# Mutating a nanobody against a Kribbella SseB-like protein

The target was a type III secretion system (T3SS) SseB-like protein from Kribbella.

Target sequence: MSEYLVAPMEEPDWVVSAEELAAALRERWPLARVGLGAVEGSSMLLEALIPLQPAPRELGVALSGTGQAVTLEPADLEAAAEFAVWFAGTLLPGRGIHLIEPGSMRSVEIVAGVSADEVRAGLT

Starting nanobody, numbered sequentially rather than by an antibody scheme: QVQLVESGGGLVQAGGSLRLSCAASGFSISSGIWYWYRQAPGKEREWVAAILVVVGLIEYADSVKGRFTISRDNAKNTVYLQMNSLKPEDTAVYYCYVKGRGNYWGQGTQVTVSA

Modelled complex:
Amino acid sequence: MSEYLVAPMEEPDWVVSAEELAAALRERWPLARVGLGAVEGSSMLLEALIPLQPAPRELGVALSGTGQAVTLEPADLEAAAEFAVWFAGTLLPGRGIHLIEPGSMRSVEIVAGVSADEVRAGLT
Amino acid sequence: QVQLVESGGGLVQAGGSLRLSCAASGFSISSGIWYWYRQAPGKEREWVAAILVVVGLIEYADSVKGRFTISRDNAKNTVYLQMNSLKPEDTAVYYCYVKGRGNYWGQGTQVTVSA
């Protein structure tokens, strides 16, 4: 599967700033290509493409128009799990979010201190 | 205490339609992932449709895609399954299920589709 969603299951009282996410992405992945605002044909607040090792692995990131969900496409499960843990710890500490596989609607909660390996295992 | 109560099942001829309702109490339908499952006699319970309500993500099993529609009415705290173009193989007990701050099943409602 090459698509994942990072989202809350309860109505959030927060919005992720596209500017803060862009800065965090560039700091964590210096080679990321990050675009703020709508890309042609898109309502996303932010879109990014992160080249990963080994090539040609990559991680596509899109922040929804509400600032309350992130779509990961393209993504493998390892990259999605690592992103979800980093994202929760960096931008939403102490907030309830989940990594969700849309095709099956399976999900795992990203709890404080969880490892990417534990998240990946929760979806297998 | 959370309760999910399904209704709207019944007997219908192939090609017909039914609308199932899942009335929730003690749990807001504005949160969680809400599922419809079904179980035919002698078979495993299988997933049919789901909605992640906070973001509006909707998915269907391949066997019902294009025929069934999941929806909700927040004012009535109710999730629906509109079932069109019904086939005998859709015969099953249909269950509402929610995953969120706890996992809860409804009691089920029987759907029978005659040839």

All structures and outcomes below are computed predictions, plausible but never checked by experiment.

## 1. I51V/G100L

The nanobody's Ile51, in CDR2, only grazed target Met105, and its Gly100, in CDR3, only grazed target Met9. Mutating both was predicted to improve binding, and this became the best design so far. Val51 remained peripheral, while Leu100 packed against target Met9 and Glu10. The added side chain may have covered more of that loop, though neither mutation was tested alone.

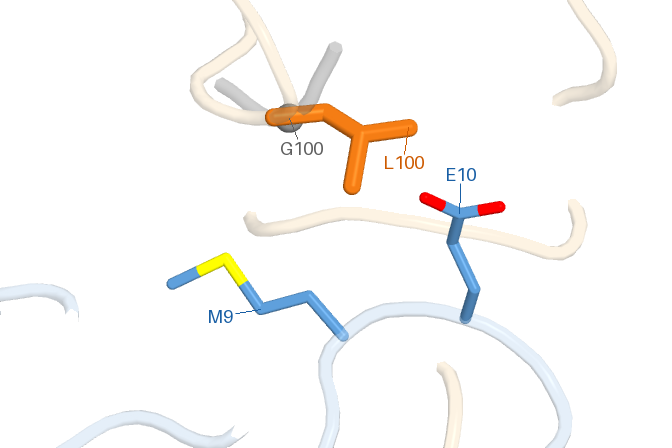
G100L beside target Met9 and Glu10, with the old side chain in gray, the new one in orange and target residues in blue. The close-ups each come from a single predicted structure, whose polar contacts are dashed; the text follows the consensus of the predictions, so the two can differ.

## 2. I33L/A50S

Ile33 in CDR1 rested against target Met9, and Ala50 in CDR2 against target Met105. Predicted binding was much weaker with this pair, which was discarded. The mutant could not be placed reliably on the target, so its contacts were unknown. Altered branching at position 33 or a hydroxyl beside the greasy methionine could have spoiled the fit.

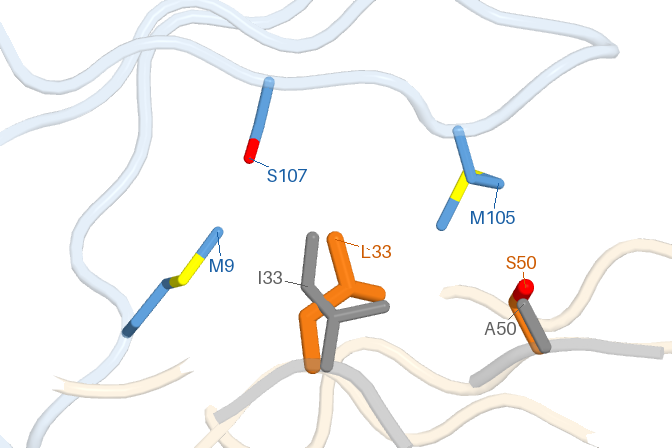
I33L and A50S with target Met9, Met105 and Ser107.

## 3. G32K/V55I/L100V

Gly32 in CDR1 shared a backbone-to-backbone hydrogen bond with target Met9. Val55 in CDR2 brushed target Leu5, Ala7 and Ala69, and Leu100 in CDR3 lay against target Met9 and Glu10. The combination was predicted to be very harmful and was dropped. No trustworthy complex emerged. Lysine might have crowded the close backbone pairing, but its effect could not be separated from the others.

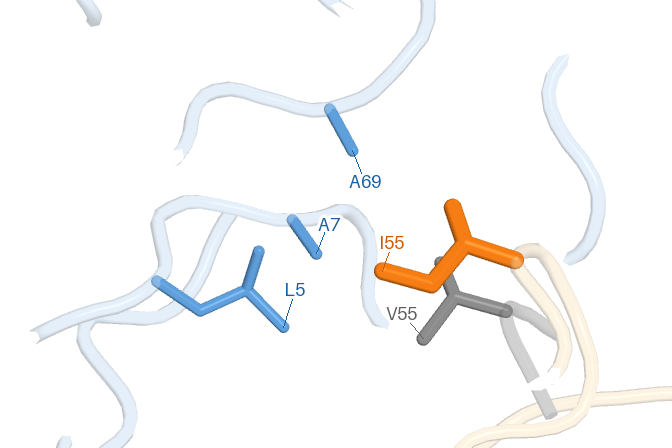
V55I near target Leu5, Ala7 and Ala69.

## 4. E59N

Glu59 in CDR2 sat against target Pro102 and Met105. Asparagine here was predicted to improve binding greatly, and it joined I51V/G100L in the best design so far.

Asn59 kept the Met105 contact and formed a hydrogen bond to the backbone of target Pro102. Nearby, framework Trp47 gained contact with target Met105, and CDR2 Leu52 with target Ile100. The likely reason was that an amide can donate a hydrogen bond to a backbone carbonyl, which a charged carboxylate cannot do. It also costs less to remove from water.

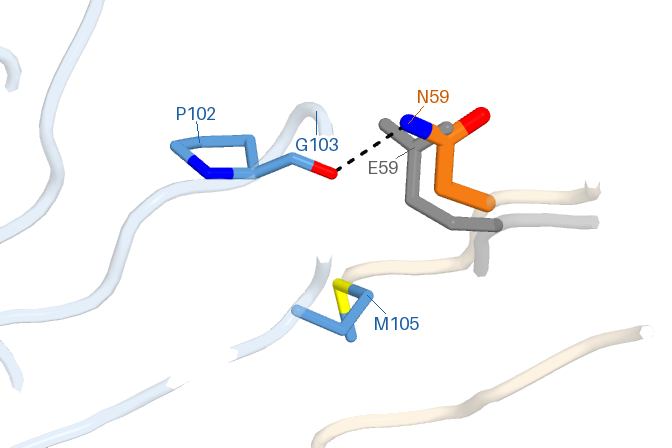
E59N with target Pro102, Gly103 and Met105.

## 5. V54I/N59Y/K99A

Val54 in CDR2 touched target Met9, Glu10 and Glu11, while the nanobody's Asn59 held target Pro102 and Met105. Lys99 in CDR3 hydrogen-bonded to the backbone and side chain of target Ser107. Replacing all three was predicted to impair binding severely, so none was kept.

Ile54 reached as far as target Pro12, but Tyr59 offered only packing and Ala99 hardly met the target. The nanobody's Leu52 also lost target Met9, and its Leu57 lost target Pro102 and Met105. The missing hydrogen bonds and looser CDR2 probably outweighed any gains.

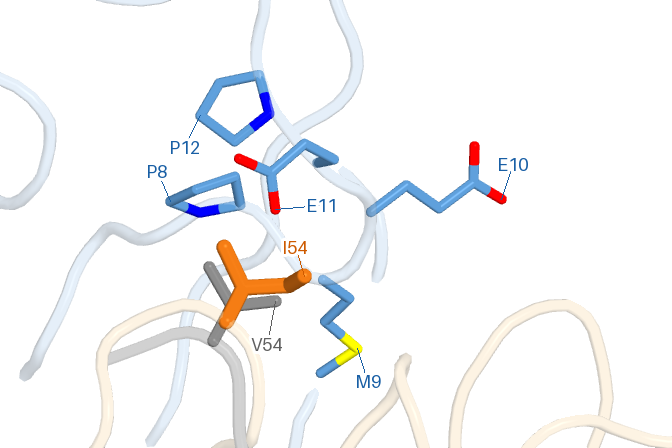
V54I along the target stretch from Pro8 to Pro12.

## 6. I33W

The nanobody's Ile33, which contacted target Met9, became tryptophan. Predicted binding was far weaker, and isoleucine stayed. The model found no dependable bound arrangement. Because this mutation came alone, it showed that position 33 itself was sensitive, most likely because the indole ring needed more room than the interface allowed.

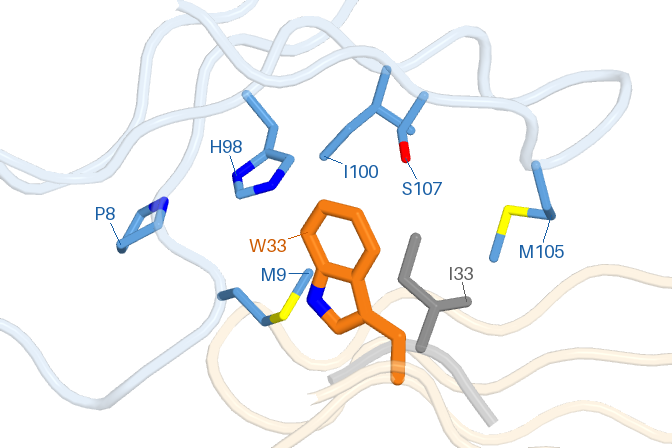
I33W among target Pro8, Met9, His98, Ile100, Met105 and Ser107.

## 7. L52V/V54T/L100Y

In CDR2, Leu52 touched target Met9 and Ile100, and Val54 lay along target Met9 to Glu11. In CDR3, Leu100 covered target Met9 and Glu10. These mutations were predicted to be very helpful, and all three entered the best design so far.

Val52 retained contact with target Ile100. Thr54 hydrogen-bonded to the backbone of target Pro8 and packed against Pro8 and Glu10. Tyr100 preserved the leucine's contacts and added hydrogen bonds to target Glu10 and, through its own backbone, target Glu109. Meanwhile, the nanobody's Ile33 moved from target Met9 to His98 and Ile100, and its Tyr35 gained a hydrogen bond to target Ser107. A shorter side chain at 52 and new polar partners may have let the interface settle more closely, but no single mutation could be credited.

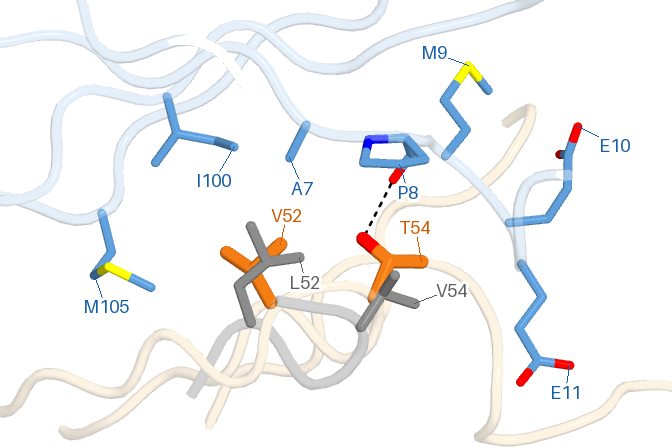
V54T and L52V with target Ala7 to Glu11, Ile100 and Met105.

## 8. V52L/N59E/Y100G

Three nanobody positions returned to their starting residues. Val52 had touched target Ile100, Asn59 had bonded to the target backbone at Pro102 and Gly103, and Tyr100 had engaged target Met9, Glu10 and Glu109. Predicted binding was much weaker, and the reversions were dropped.

Glu59 made no backbone hydrogen bonds, and Gly100 scarcely reached the target. Leu52 regained target Met9, and the nanobody's Ile33 shifted back there too. Given mutant 4, losing Asn59 probably explained part of the decline.

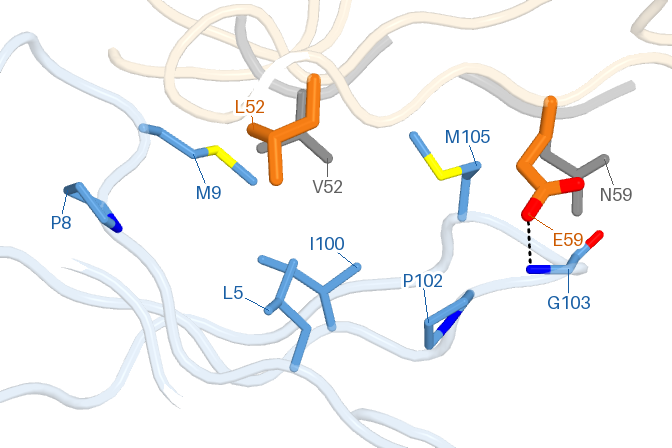
V52L and N59E with target residues including Met9, Ile100, Pro102, Gly103 and Met105.

## 9. I33E/A50G/R101K

The nanobody's Ile33 rested on target His98 and Ile100, and its Ala50 on target Met105. Arg101 in CDR3 touched target Met9, formed a salt bridge with Glu10 and used its backbone to bond to Glu109. The mutant was predicted to be very harmful and was set aside.

Glu33 hydrogen-bonded to target His98 and Ser107 but left Ile100, while Gly50 and Lys101 made only faint contact. The new bonds probably could not pay for burying a charge and giving up both packing and the salt bridge.

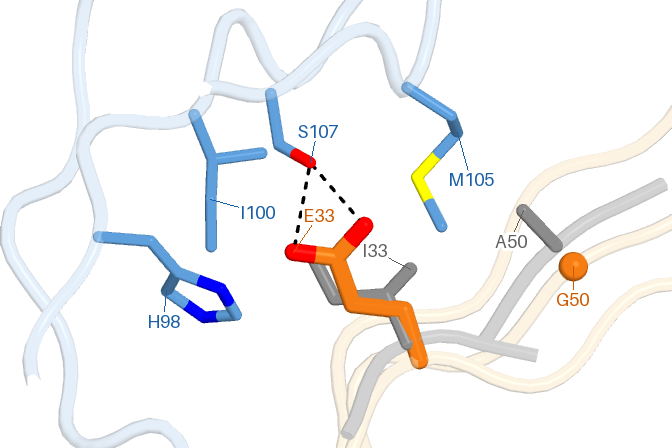
I33E and A50G facing target His98, Ile100, Met105 and Ser107.

## 10. V55K/L57F

In CDR2, Val55 contacted target Ala7, and Leu57 lay among target Leu5, Pro102 and Met105. This pair was predicted to impair binding and was not kept. Lys55 reached target Pro8 and Ala69 and hydrogen-bonded to Thr66, while Phe57 retained the leucine's partners. The contacts alone did not explain the decline.

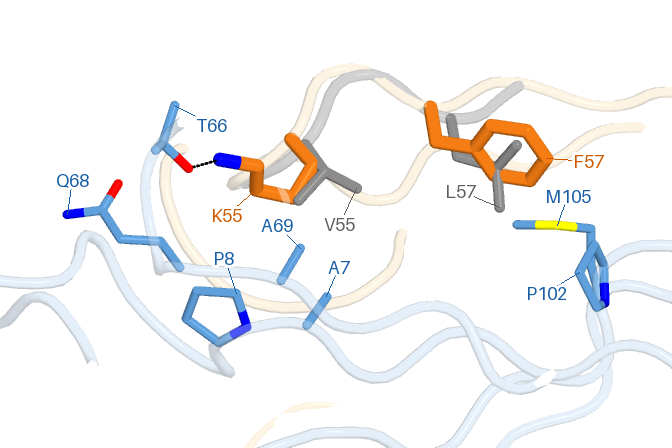
L57F and V55K with target Ala7, Pro8, Thr66, Gln68, Ala69, Pro102 and Met105.

## 11. R101Y

The nanobody's Arg101 paired its charge with target Glu10 and also contacted target Met9 and Glu109. Tyrosine was predicted to be harmless but no improvement, so arginine remained. Tyr101 lost the salt bridge, kept its backbone bond to target Glu109 and packed against target Met9 and Val111. Either the aromatic packing compensated, or the salt bridge had contributed little.

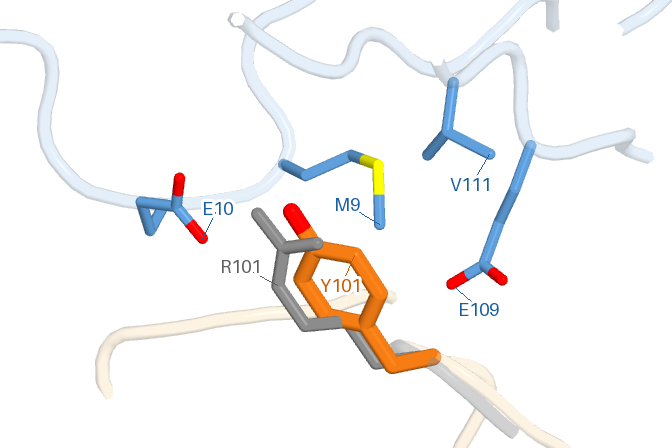
R101Y beside target Met9, Glu10, Glu109 and Val111.

## 12. Y35N/V55L/L57P

Tyr35 in CDR1 leaned on target Met105 and hydrogen-bonded to its backbone and to Ser107. In CDR2, Val55 touched target Ala7, and Leu57 touched target Leu5, Pro102 and Met105. Predicted binding was far weaker, and the mutant was rejected. It had no reliable placement on the target. Removing the aromatic ring or forcing proline into the CDR2 backbone were both plausible causes.

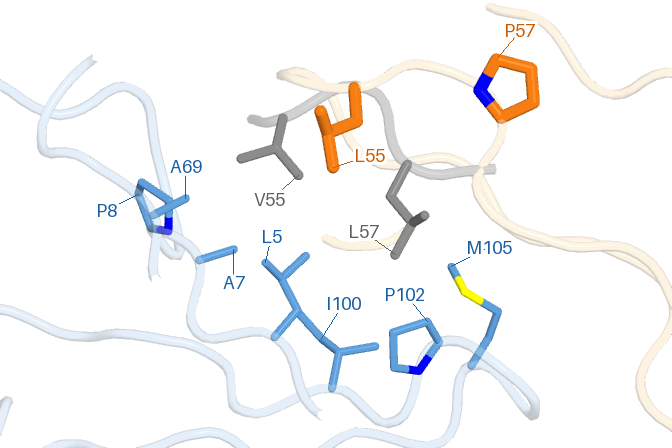
V55L and L57P, overlaid on the earlier design's pose, near target Leu5, Ala7, Pro8, Ala69, Ile100, Pro102 and Met105.

## 13. N59L/Y100I/G102Y

The nanobody's Asn59 bonded to the target backbone at Pro102 and Gly103. In CDR3, Tyr100 engaged target Met9, Glu10 and Glu109, and Gly102 just skimmed target Glu109. Together the mutations were predicted to impair binding greatly, and they were discarded. The complex was too uncertain to read contacts from. Leucine cannot supply asparagine's side-chain hydrogen bonds, although the CDR3 mutations might also have contributed.

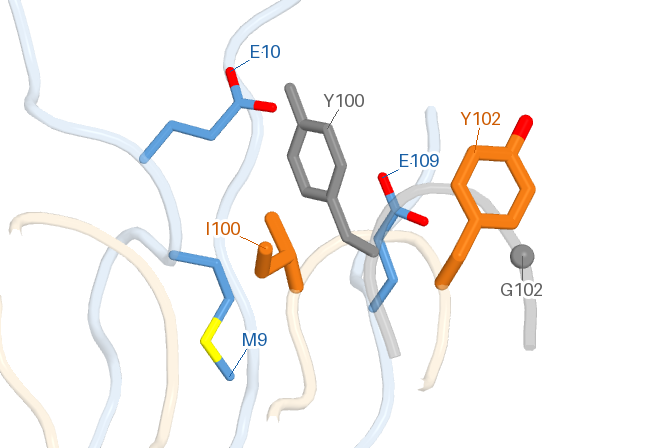
Y100I and G102Y near target Met9, Glu10 and Glu109.

## 14. T54H

The nanobody's Thr54 hydrogen-bonded to the backbone of target Pro8 and lay against Pro8 and Glu10. Histidine was predicted to be very harmful, so threonine stayed.

His54 bonded to the backbone of target Glu10 and Glu11 instead. In CDR3, Lys99 lost its packing against target Glu109, and Arg101 lost its backbone bond to the same residue. The larger ring may have shifted the nanobody, making local bonds at the expense of distant ones.

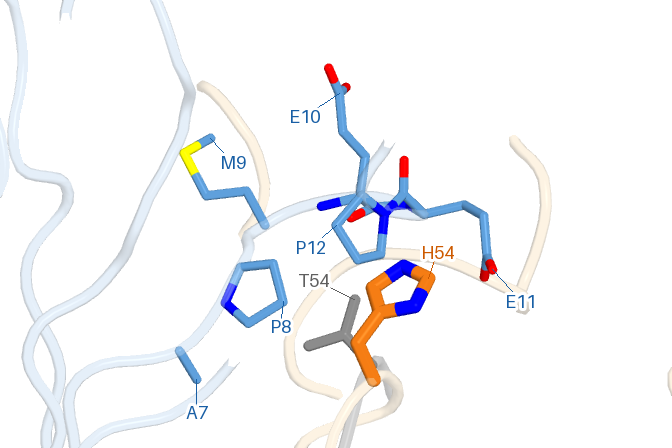
T54H along the target stretch from Ala7 to Pro12.

## 15. Y35F/Y100G

The nanobody's Tyr35 hydrogen-bonded to target Met105 and Ser107, and its Tyr100 contacted target Met9, Glu10 and Glu109. Predicted binding was essentially unchanged, and the best design so far kept both tyrosines.

Phe35 still packed against target Met105, while Gly100 barely reached Met9. Some packing was lost elsewhere, but the nanobody's Trp47 gained a hydrogen bond to the backbone of target Ser104, and its Arg101 gained a salt bridge with target Glu109. These may have compensated, since neither the hydroxyl at 35 nor the ring at 100 appeared essential in this combination.

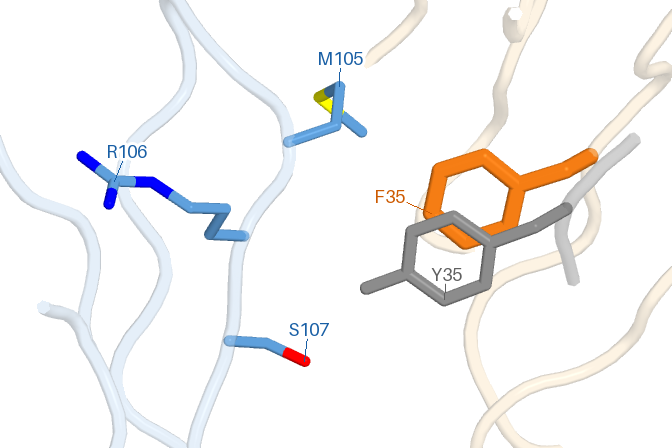
Y35F beside target Met105, Arg106 and Ser107.

## 16. T54E

Glutamate replaced the nanobody's Thr54, which sat against target Pro8 and Glu10. This was predicted to impair binding severely and was not carried forward. No credible bound structure resulted. A longer, negative side chain would probably fit poorly here and be repelled by target Glu10 and Glu11.

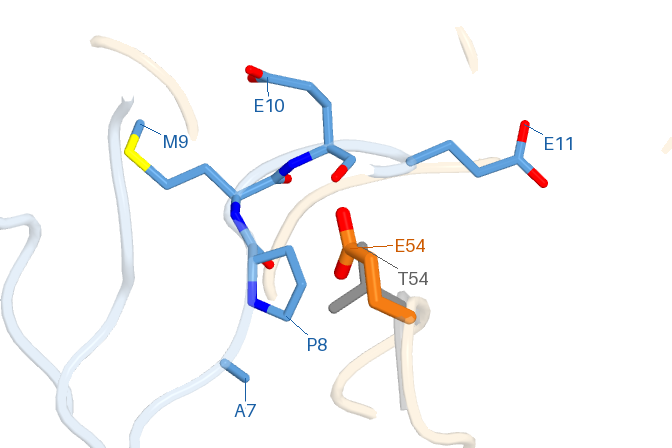
T54E, overlaid on the earlier design's pose, with target Ala7 to Glu11.

## 17. L57F/N59E

The nanobody's Leu57 contacted target Leu5, Pro102 and Met105, and its Asn59 bonded to the target backbone at Pro102 and Gly103. Predicted binding was much weaker, and the pair was dropped.

Phe57 kept the same partners, but Glu59 retained only target Met105, and the nanobody's Lys99 slipped off target Glu109. Mutant 4 pointed to the loss of asparagine as a likely cause, though phenylalanine, also present in mutant 10, may have added to it.

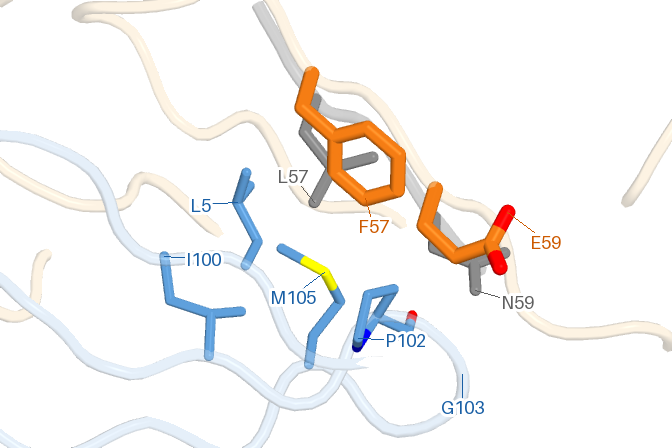
L57F and N59E with target Leu5, Ile100, Pro102, Gly103 and Met105.

## The final design and what this target wants

The overall best was mutant 7, carrying I51V/L52V/V54T/E59N/G100Y relative to the start, with far stronger predicted binding and a confidently modelled interface.

Final sequence: QVQLVESGGGLVQAGGSLRLSCAASGFSISSGIWYWYRQAPGKEREWVAAVVVTVGLINYADSVKGRFTISRDNAKNTVYLQMNSLKPEDTAVYYCYVKYRGNYWGQGTQVTVSA

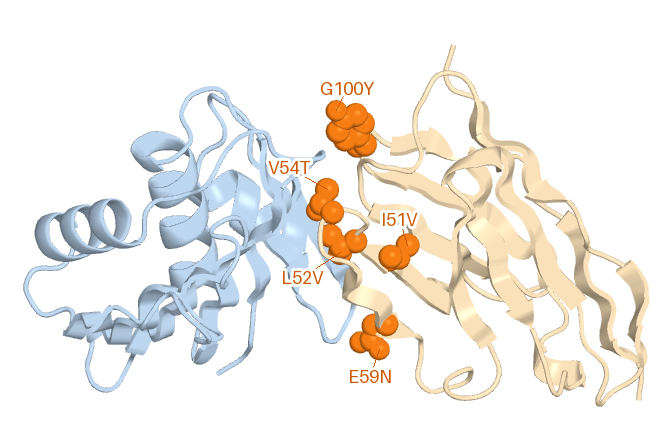
The whole final complex, with the target in pale blue, the nanobody in pale orange and side chains that differ from the start as orange spheres.

The predictions favored small, neutral, polar side chains that hydrogen-bond to the target's backbone. Asparagine at nanobody position 59, facing target Pro102 and Gly103, had the clearest support. Threonine at 54, facing target Pro8, was strongly preferred to histidine or glutamate.

Between these anchors, they favored compact hydrophobic residues: nanobody Ile33 and Val52 against target Ile100, and nanobody Ala50 and Leu57 around target Met105, accompanied by aromatic rings at 35 and 47. Nanobody Gly32 and Lys99 supplied hydrogen bonds to target Met9 and Ser107, respectively. Most of these positions were changed only in groups, and Trp47 never, so their individual importance was less certain.

Nanobody positions 100 and 101, near target Met9, Glu10 and Glu109, allowed more variety, with tyrosine tolerated at 101 and glycine at 100 alongside Y35F. The predictions argued against a bulky ring at 33 or 54, glutamate at 54 or 59, and probably charge at 33 or proline at 57. They also gave no reward for a new hydrogen bond when it came with the loss of the surrounding fit.